Mutating a minibinder against an insect leucine-rich repeat protein

The target is leucine-rich repeat-containing protein C10orf11-like protein, from Neoptera.

Target sequence: MDFVIIEEEDLLQDNNIYVNNSAVVFNNKRLSYVGQDCWKIPPVLVQMYGTKVQFLDLSFNCLMTLQGVEMFPNLEELVLDNNKLSDSVLVPQLPNLHILSLNKNNISNLESLLTKIAKNLPSLHYLSLLGNAACPNQLSDADKDEEDYQRYRFYVLYHLPRLKFLDSRCVTSEEWKEAQHRGKFMKIIRPESSHVSHRSDTCGGSPPSTYTPLPTSSRCIGDHQGAYGKCRYRYSGKHSEGNRFIQNSDL

Starting binder: MTKEEIIEEIKRLAEKASKSLDDIRKKEREGYRMISSLDFSDEDKQELNQASMKIFSEVKKEFFERYS

A model of the two together, with the target as the first chain:
């Protein structure tokens, strides 16, 4: 292992990330470093505050990585609004994290994010994804956006059933029940070789749809996906649009 | 403006910021921007930012008590 990749200048750049001390605000387990354009968490914040921090606000920076966040083991709230986090983001184990806000980042793959969250953030009950491509825009087409947004909310709640808040809105028990009901059908329909799995978790022999991480337009997944043609929205009994149950969720 | 007047303005922002966690954070960030734009030393700005955090932490505490 020959490893002479690091010139002293490269190390100095990593170790000499400028920190605006007037913007470092710490009080009673809360640390804020907002609007400073850092592309990664300055190591000095970890060194000085690490285990003392339960509430961390790093909004309005240029973060492209969460490297260093794992050194805040007692974190309960993490605000990362207005950064540059993408689908490649690594979500560390944060067993006490209750609140994660990721508004206005560059996240487009909802399934990938939810999988990481479910694995690594077991205590999470507040999530916000407003302003990411993964979250349907509620401003452009009222009817289509509402359908897409509702489907998105059901999808998120199925994967993270302990959420109490999503996108600054409370999760009602009716919404939660509908998400669990629809998700059961989605898993059954999804084929194993694509985003749509086989219908293996059917409710009463009807084909639950697959709420794969497919784009919200997965309702039009051709007949070779067959599973959508057996969507039992009539199972809910509440909507005559049954064959479109898993259509672009109206979240 | 004096430090006391700035703190009172921060308190007024905090009073308006009670409807959601996002609104509380938005108002808190408005406070940080206001303090950053002031003609004070870095030490004075740090003091004002500390006072702002204390004020908004109480608002967040009240929000979470209602939430839970």
């Amino acid at each position: 292992m020959d490893f002479v990749i690091i010139e002293e200048e490269d190390l100095l750049q990593d170790n000499n990330i400028y920190v605006n001390n007037s913007a470092v605000v710490f009080n009673n387990k809360r640390l804020s470093y907002v609007g400073q354009d850092c592309w990664k968490i300055p190591p000095v914040l970890v060194q000085m505050y690490g285990t003392k921090v339960q509430f961390l606000d790093l909004s309005f920076n240029c973060l492209m990585t969460l490297q260093g966040v794992e050194m805040f083991p007692n974190l309960e709230e993490l605000v990362l609004d207005n950064n540059k986090l993408s689908d490649s983001v690594l979500v560390p184990q944060l067993p006490n994290l209750h609140i994660l806000s990721l508004n206005k980042n560059n996240i487009s793959n909802l399934e990938s994010l939810l999988t990481k969250i479910a694995k690594n953030l077991p205590s999470l009950h507040y999530l916000s994804l407003l302003g990411n491509a993964a979250c349907p825009n509620q401003l452009s087409d009222a009817d289509k956006d509402e359908e897409d947004y509702q489907r998105y909310r059901f999808y998120v709640l199925y994967h993270l059933p302990r959420l109490k808040f999503l996108d600054s809105r409370c999760v009602t028990s009716e919404e939660w029940k509908e998400a669990q009901h629809r998700g059961k059908f989605m898993k059954i329909i999804r084929p194993e070789s694509s985003h749509v799995s086989h219908r293996s978790d059917t409710c009463g022999g009807s084909p639950p749809s697959t709420y794969t991480p497919l784009p919200t337009s997965s309702r039009c997944i051709g007949d070779h996906q067959g599973a959508y043609g057996k969507c039992r929205y009539r199972y809910s009994g509440k909507h005559s649009e049954g064959n479109r149950f898993i259509q672009n969720s109206d979240l | 403006m004096t430090k006391e007047e700035i703190i009172e303005e921060i308190k007024r922002l905090a009073e308006k910021a009670s409807k959601s966690l996002d609104d509380i954070r938005k108002k808190e960030r408005e406070g940080y921007r206001m303090i950053s734009s002031l003609d004070f030393s870095d030490e004075d700005k740090q003091e004002l930012n500390q006072a702002s955090m204390k004020i908004f932490s109480e608002v967040k505490k009240e929000f979470f008590e209602r939430y839970s």

Every structure here is modelled, and every statement about binding is a prediction drawn from those models, not a measurement.

Round 1. What does F63L, in the binder's third helix, do to the starting design, our first parent?

Result: It is predicted to weaken binding. Neither Phe63 nor Leu63 touches the target steadily, so the effect is probably indirect. The binder shifts: its Arg25 gains a hydrogen bond to target Ser101, but its Leu21, Asp22 and Met53 lose contacts with target Ile99, Tyr126 and Phe26, respectively.

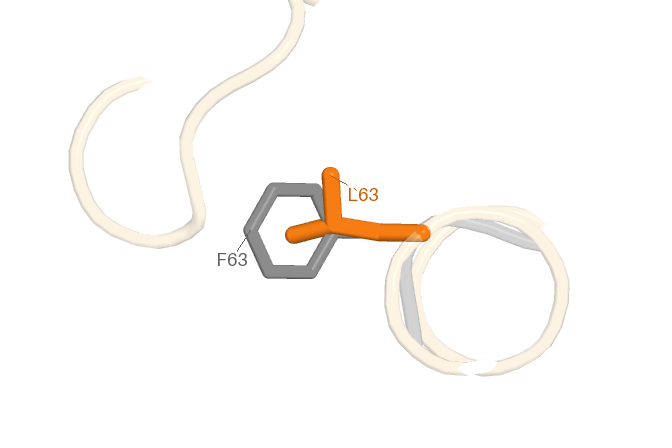
F63L, with the old binder laid onto the new pose, the old side chain gray and the new one orange; target residues, blue in other close-ups, are too distant to appear. These views use one predicted model apiece and draw its polar contacts as dashes; a bond that most other predictions lack is treated as absent in the text.

Round 2. How does R25F+N49G, spanning the second and third helices, fare?

Result: The modelled interaction gets much weaker. Binder Arg25 had a salt bridge to target Glu77 and touched Val79; Phe25 lies against both, plus Ile99 and Ser101. Binder Gly49 loses the asparagine's hydrogen bond to the target Ser22 backbone and hardly reaches Val25. The pose moves, and this round alone cannot divide the blame.

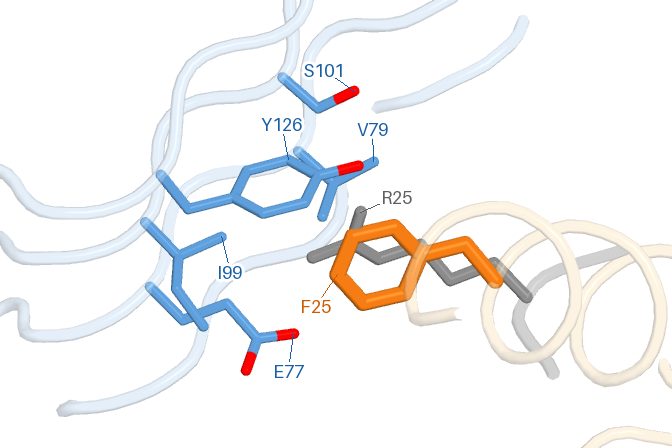
R25F beside target Glu77, Val79, Ile99, Ser101 and Tyr126.

Round 3. What happens with R29S+Y32N, both in the second helix?

Result: This variant is expected to be a far weaker binder. In the parent, Arg29 rests on target Val34 and Phe60, and Tyr32 on target Ser32. The variant cannot be placed reliably on the target. Shortening both side chains may remove too much packing.

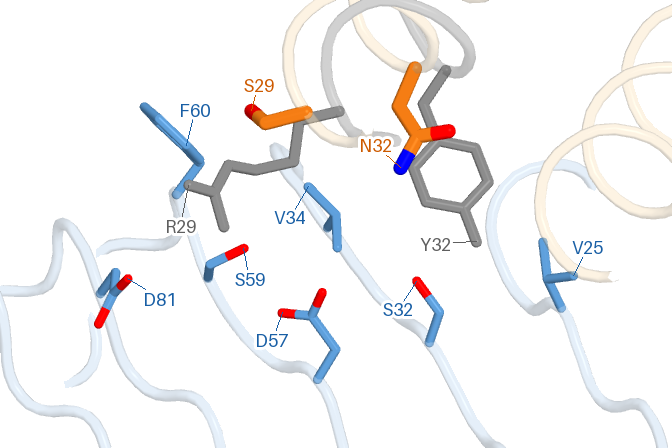
R29S+Y32N with target Val25, Ser32, Val34, Asp57, Ser59, Phe60 and Asp81.

Round 4. What about R25F+N49A?

Result: The pair is predicted to be deleterious, and the parent stays. The pose shifts, with binder Phe25 again trading a salt bridge for broader packing. Binder Ala49 still touches target Val25 but loses the bond to Ser22. The penalty is smaller than in round 2, suggesting that alanine's methyl group or helix preference recovers part of what glycine costs.

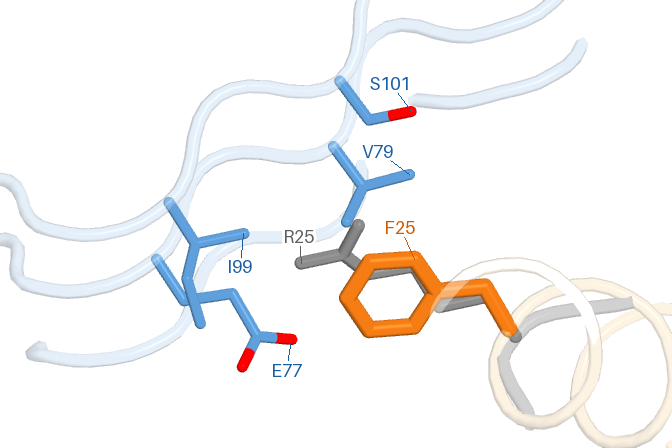
R25F with target Glu77, Val79, Ile99 and Ser101, the old binder overlaid on the new pose.

Round 5. How does the third helix take Q46E?

Result: The mutation is predicted to weaken binding greatly. Binder Gln46 touches target Ser22 and hydrogen-bonds to the Val24 backbone, while Glu46 yields no trustworthy pose. Glutamate has nearly the same shape, so the likely trouble is its charge or its inability to donate a hydrogen bond.

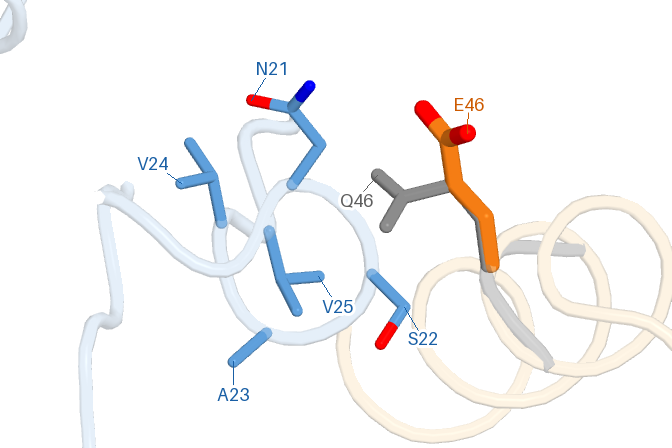
Q46E laid onto the earlier pose, near target Asn21 through Val25.

Round 6. What follows from R29Q in the second helix?

Result: The modelled interaction gets stronger, and this variant becomes the parent. Binder Arg29 lay against target Val34 and Phe60. Gln29 keeps the Phe60 contact and hydrogen-bonds to target Ser59 and Asp81, so a shorter amide seems to suit this polar spot. As the pose adjusts, binder Asp22 exchanges its bonds to target Tyr126 and Ser168 for one to Asn103. Binder Arg33 reaches target Phe60, and binder Arg25 loses its bridge to target Glu77.

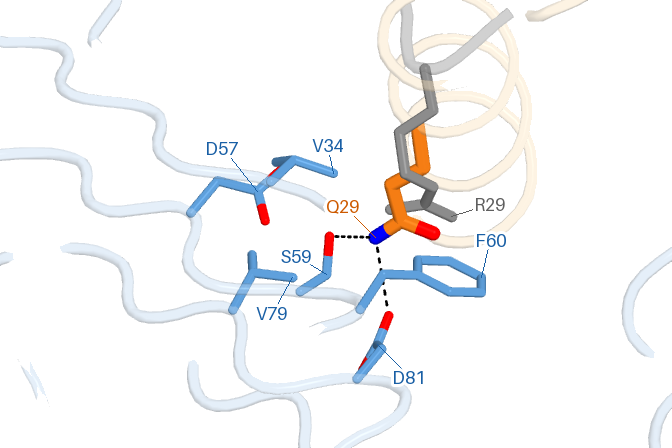
R29Q among target Val34, Asp57, Ser59, Phe60, Val79 and Asp81.

Round 7. With Gln29 in place, what does N49G do?

Result: It is predicted to be strongly deleterious. The binder loses its hydrogen bond to the target Ser22 backbone, its Gly49 only grazes target Val25, and its Gln50 comes away from that valine too. Glycine probably removes an anchor, and may also loosen the helix.

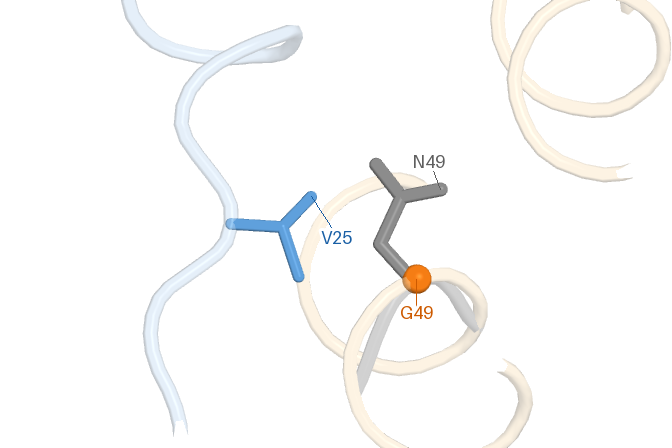
N49G next to target Val25, the old binder overlaid on the new pose.

Round 8. What comes of reversing a charge in the second helix with K26E?

Result: A weaker binder is expected. Binder Lys26 forms a salt bridge with Asp250, near the end of the target chain, whereas Glu26 finds no lasting partner. Losing that attraction plausibly outweighs the bond that binder Asp22 regains with target Ser168.

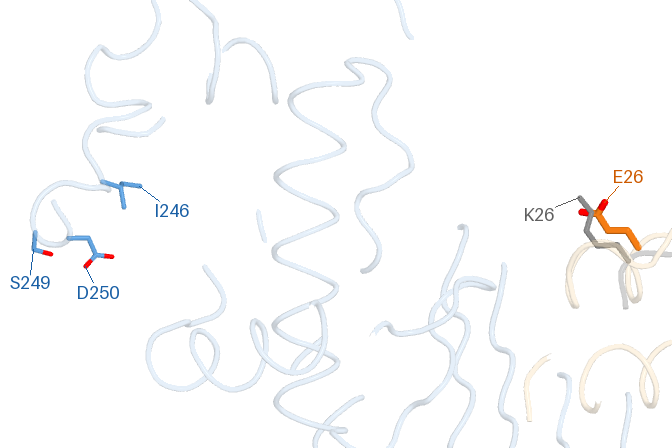
K26E with target Ile246, Ser249 and Asp250.

Round 9. Does K19G, in the loop before the second helix, matter?

Result: It is predicted to be neutral and is not carried forward. The pose moves, but neither lysine nor glycine holds a contact with the target, which fits a position outside the working interface.

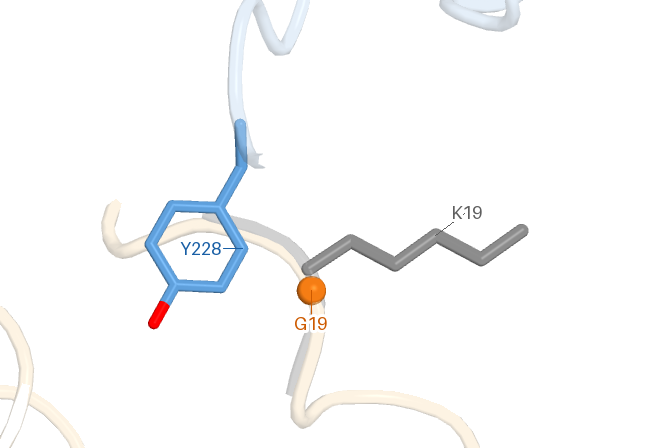
K19G and target Tyr228, the old binder overlaid on the new pose.

Round 10. How does D23L+F64W, in the second and third helices, compare with the parent?

Result: The pair is predicted to be beneficial, and both mutations enter the parent. Binder Phe64 touched target Ile99; the larger Trp64 spans Ile99 and Phe165. Binder position 23 has no steady contact before or after, though neighbouring Asp22 no longer sits close to the like-charged target Asp81. Binder Tyr67 also meets target Cys170. Wider hydrophobic packing and reduced repulsion could both help, and neither mutation is tested alone.

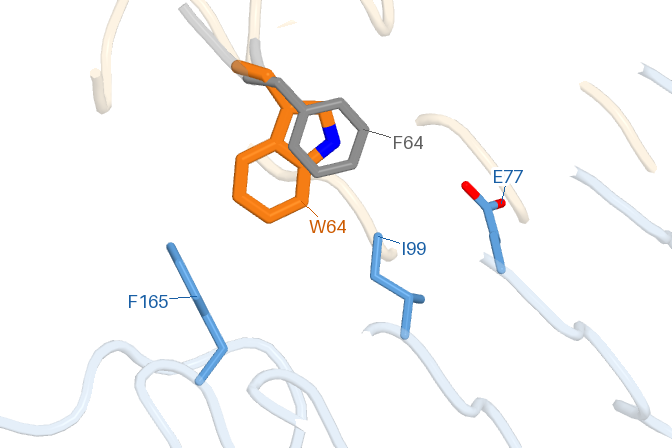
F64W with target Glu77, Ile99 and Phe165.

Round 11. What is the effect of Y32M in the second helix?

Result: The modelled interaction gets weaker. Binder Tyr32 covers target Ser32 and Val34, while Met32 reaches only Val34. The pose shifts, and target Asp81 loses both a salt bridge from binder Arg25 and a hydrogen bond from binder Gln29. The ring may help hold these neighbours in position.

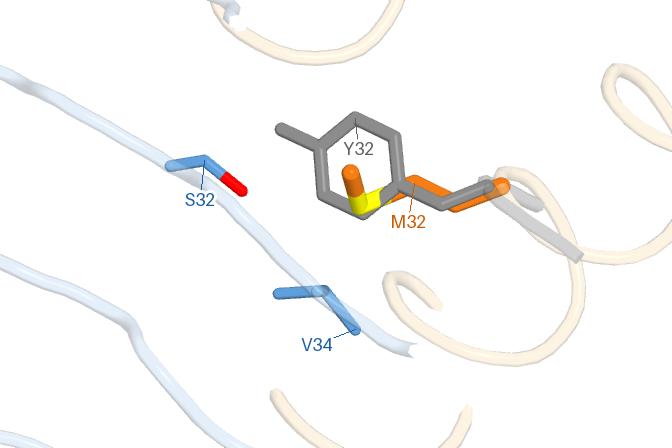
Y32M with target Ser32 and Val34, the old binder overlaid on the new pose.

Round 12. What does N49T do in the third helix?

Result: Binding is predicted to weaken sharply, and no dependable pose emerges. Threonine is polar, but its short, branched side chain probably cannot reproduce the way binder Asn49 bonds to the target Ser22 backbone while resting on Val25.

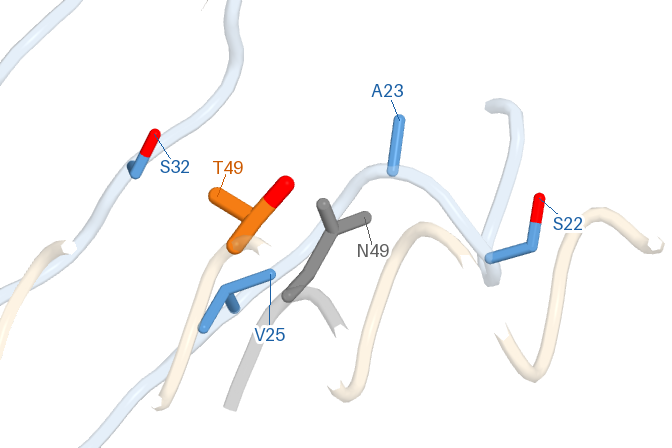
N49T with target Ser22, Ala23, Val25 and Ser32.

Round 13. And Y32L?

Result: This variant is expected to be a weaker binder. Like methionine, binder Leu32 keeps target Val34 and gives up target Ser32. Again the pose shifts and binder Gln29 loses its bond to target Asp81. Hydrophobicity alone seems a poor substitute for tyrosine's shape and reach.

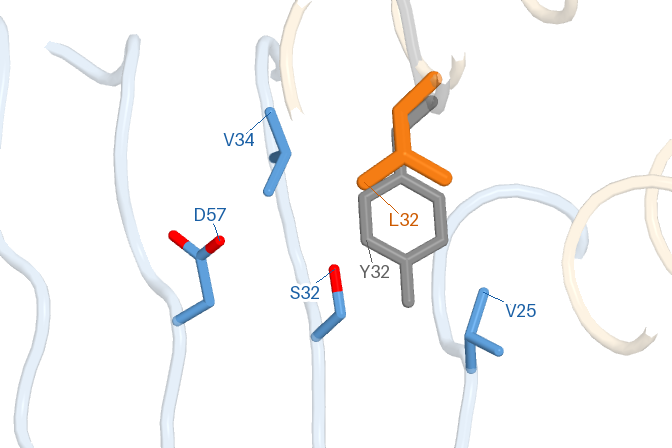
Y32L with target Val25, Ser32, Val34 and Asp57.

Round 14. What does R25F do by itself in the current parent?

Result: It is predicted to strengthen binding and is kept. Here binder Arg25 bridges to target Asp81, bonds to Ser101 and Tyr126, and touches Val79. Phe25 gives up the polar bonds to lie across target Glu77, Val79, Ile99 and Ser101, and binder Leu21 gains contact with Ile99. A ring apparently suits this partly hydrophobic patch. That points to the loss of binder Asn49 as the problem in rounds 2 and 4, although the parent has also changed since then.

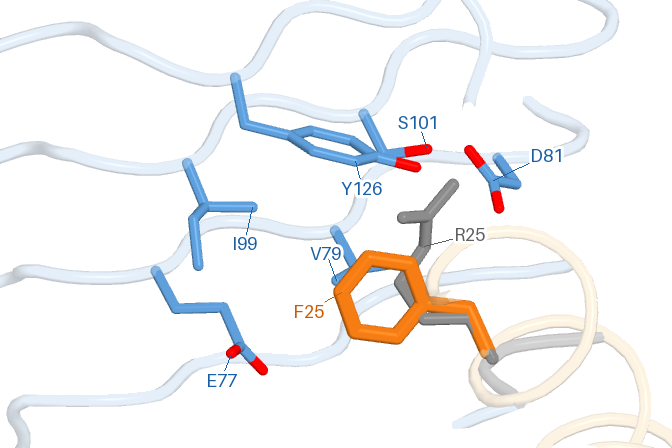
R25F with target Glu77, Val79, Asp81, Ile99, Ser101 and Tyr126, the old binder overlaid on the new pose.

Round 15. How does the second helix respond to R33P?

Result: The mutation is predicted to be deleterious. Binder Arg33 leans on target Phe60, and Pro33 has no stable contact. Despite some new contacts elsewhere, binder Asp22, Asn49 and Ser57 lose hydrogen bonds to target Tyr126, Ser22 and Arg30, respectively. Proline may distort the helix and spread the disturbance.

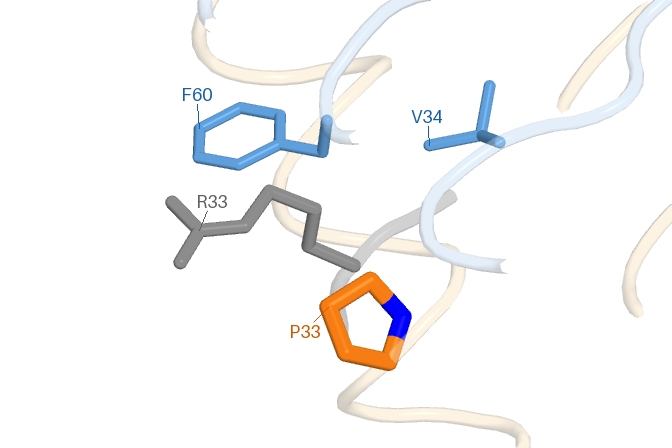
R33P with target Val34 and Phe60.

Round 16. What happens with E28Y, also in the second helix?

Result: The modelled interaction gets weaker. Binder Glu28 sits near the like-charged target Asp57, and Tyr28 replaces that pairing with packing and a hydrogen bond to target Ser32. However, the binder shifts. It picks up other contacts, but its Phe25 leaves target Glu77, its Asn49 loses the bond to target Ser22, and its Gln50 leaves target Val25. The local gain seems to cost more useful contacts elsewhere.

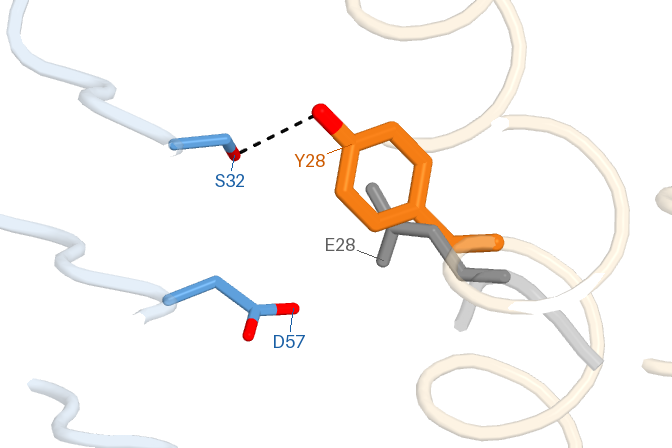
E28Y with target Ser32 and Asp57.

Round 17. What does K45A do in the third helix?

Result: It is predicted to weaken binding, so the parent stands. Binder Lys45 and Ala45 both merely brush target Ser22, and the contacts do not explain the difference.

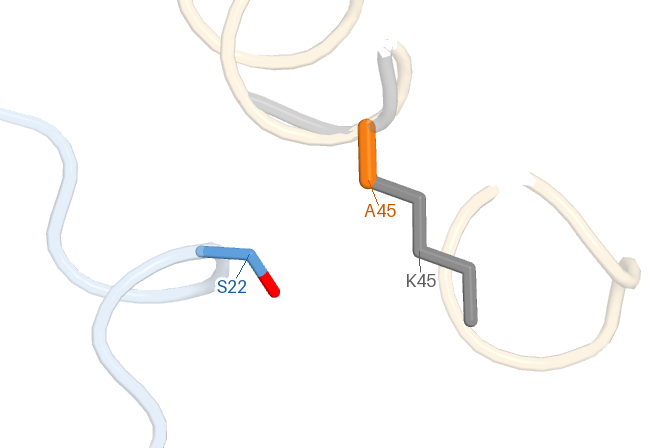
K45A near target Ser22, the old binder overlaid on the new pose.

The best design overall comes from round 14 and carries D23L+R25F+Q29's parent mutation R29Q, together with F64W. It is expected to be a far stronger binder than the starting design, and its interface is modelled with confidence.

Final binder: MTKEEIIEEIKRLAEKASKSLDLIFKKEQEGYRMISSLDFSDEDKQELNQASMKIFSEVKKEFWERYS

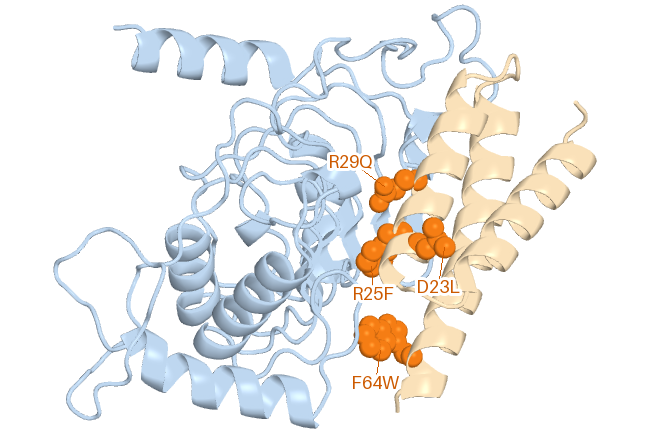
The whole final complex, with the target pale blue, the binder pale orange and the side chains that differ from the start as orange spheres.

What does this target want from a binder? The predictions favor two helices that combine aromatic packing with well-placed amides. On the hydrophobic side, binder Phe25 covers target Val79 and Ile99, supported by binder Leu21, while binder Phe63, Trp64 and Tyr67 gather around target Phe165. The evidence for Trp64 comes only in company with Leu23. At binder position 32, tyrosine is favored over methionine or leucine for spanning target Ser32 and Val34.

Among polar contacts, the predictions favor binder Gln29 facing target Ser59 and Asp81, and binder Gln46 and Asn49 bonding to the target backbone at Val24 and Ser22. Every variant that replaces Asn49 or Gln46 is predicted to bind more weakly, most of them by a wide margin.

The models argue against glutamate at binder positions 26 and 46, proline at 33, leucine at 63, alanine at 45, and shortening 29 and 32 together. They also disfavor tyrosine at 28, where an attractive new contact comes with a shift that disturbs the binder's existing ones.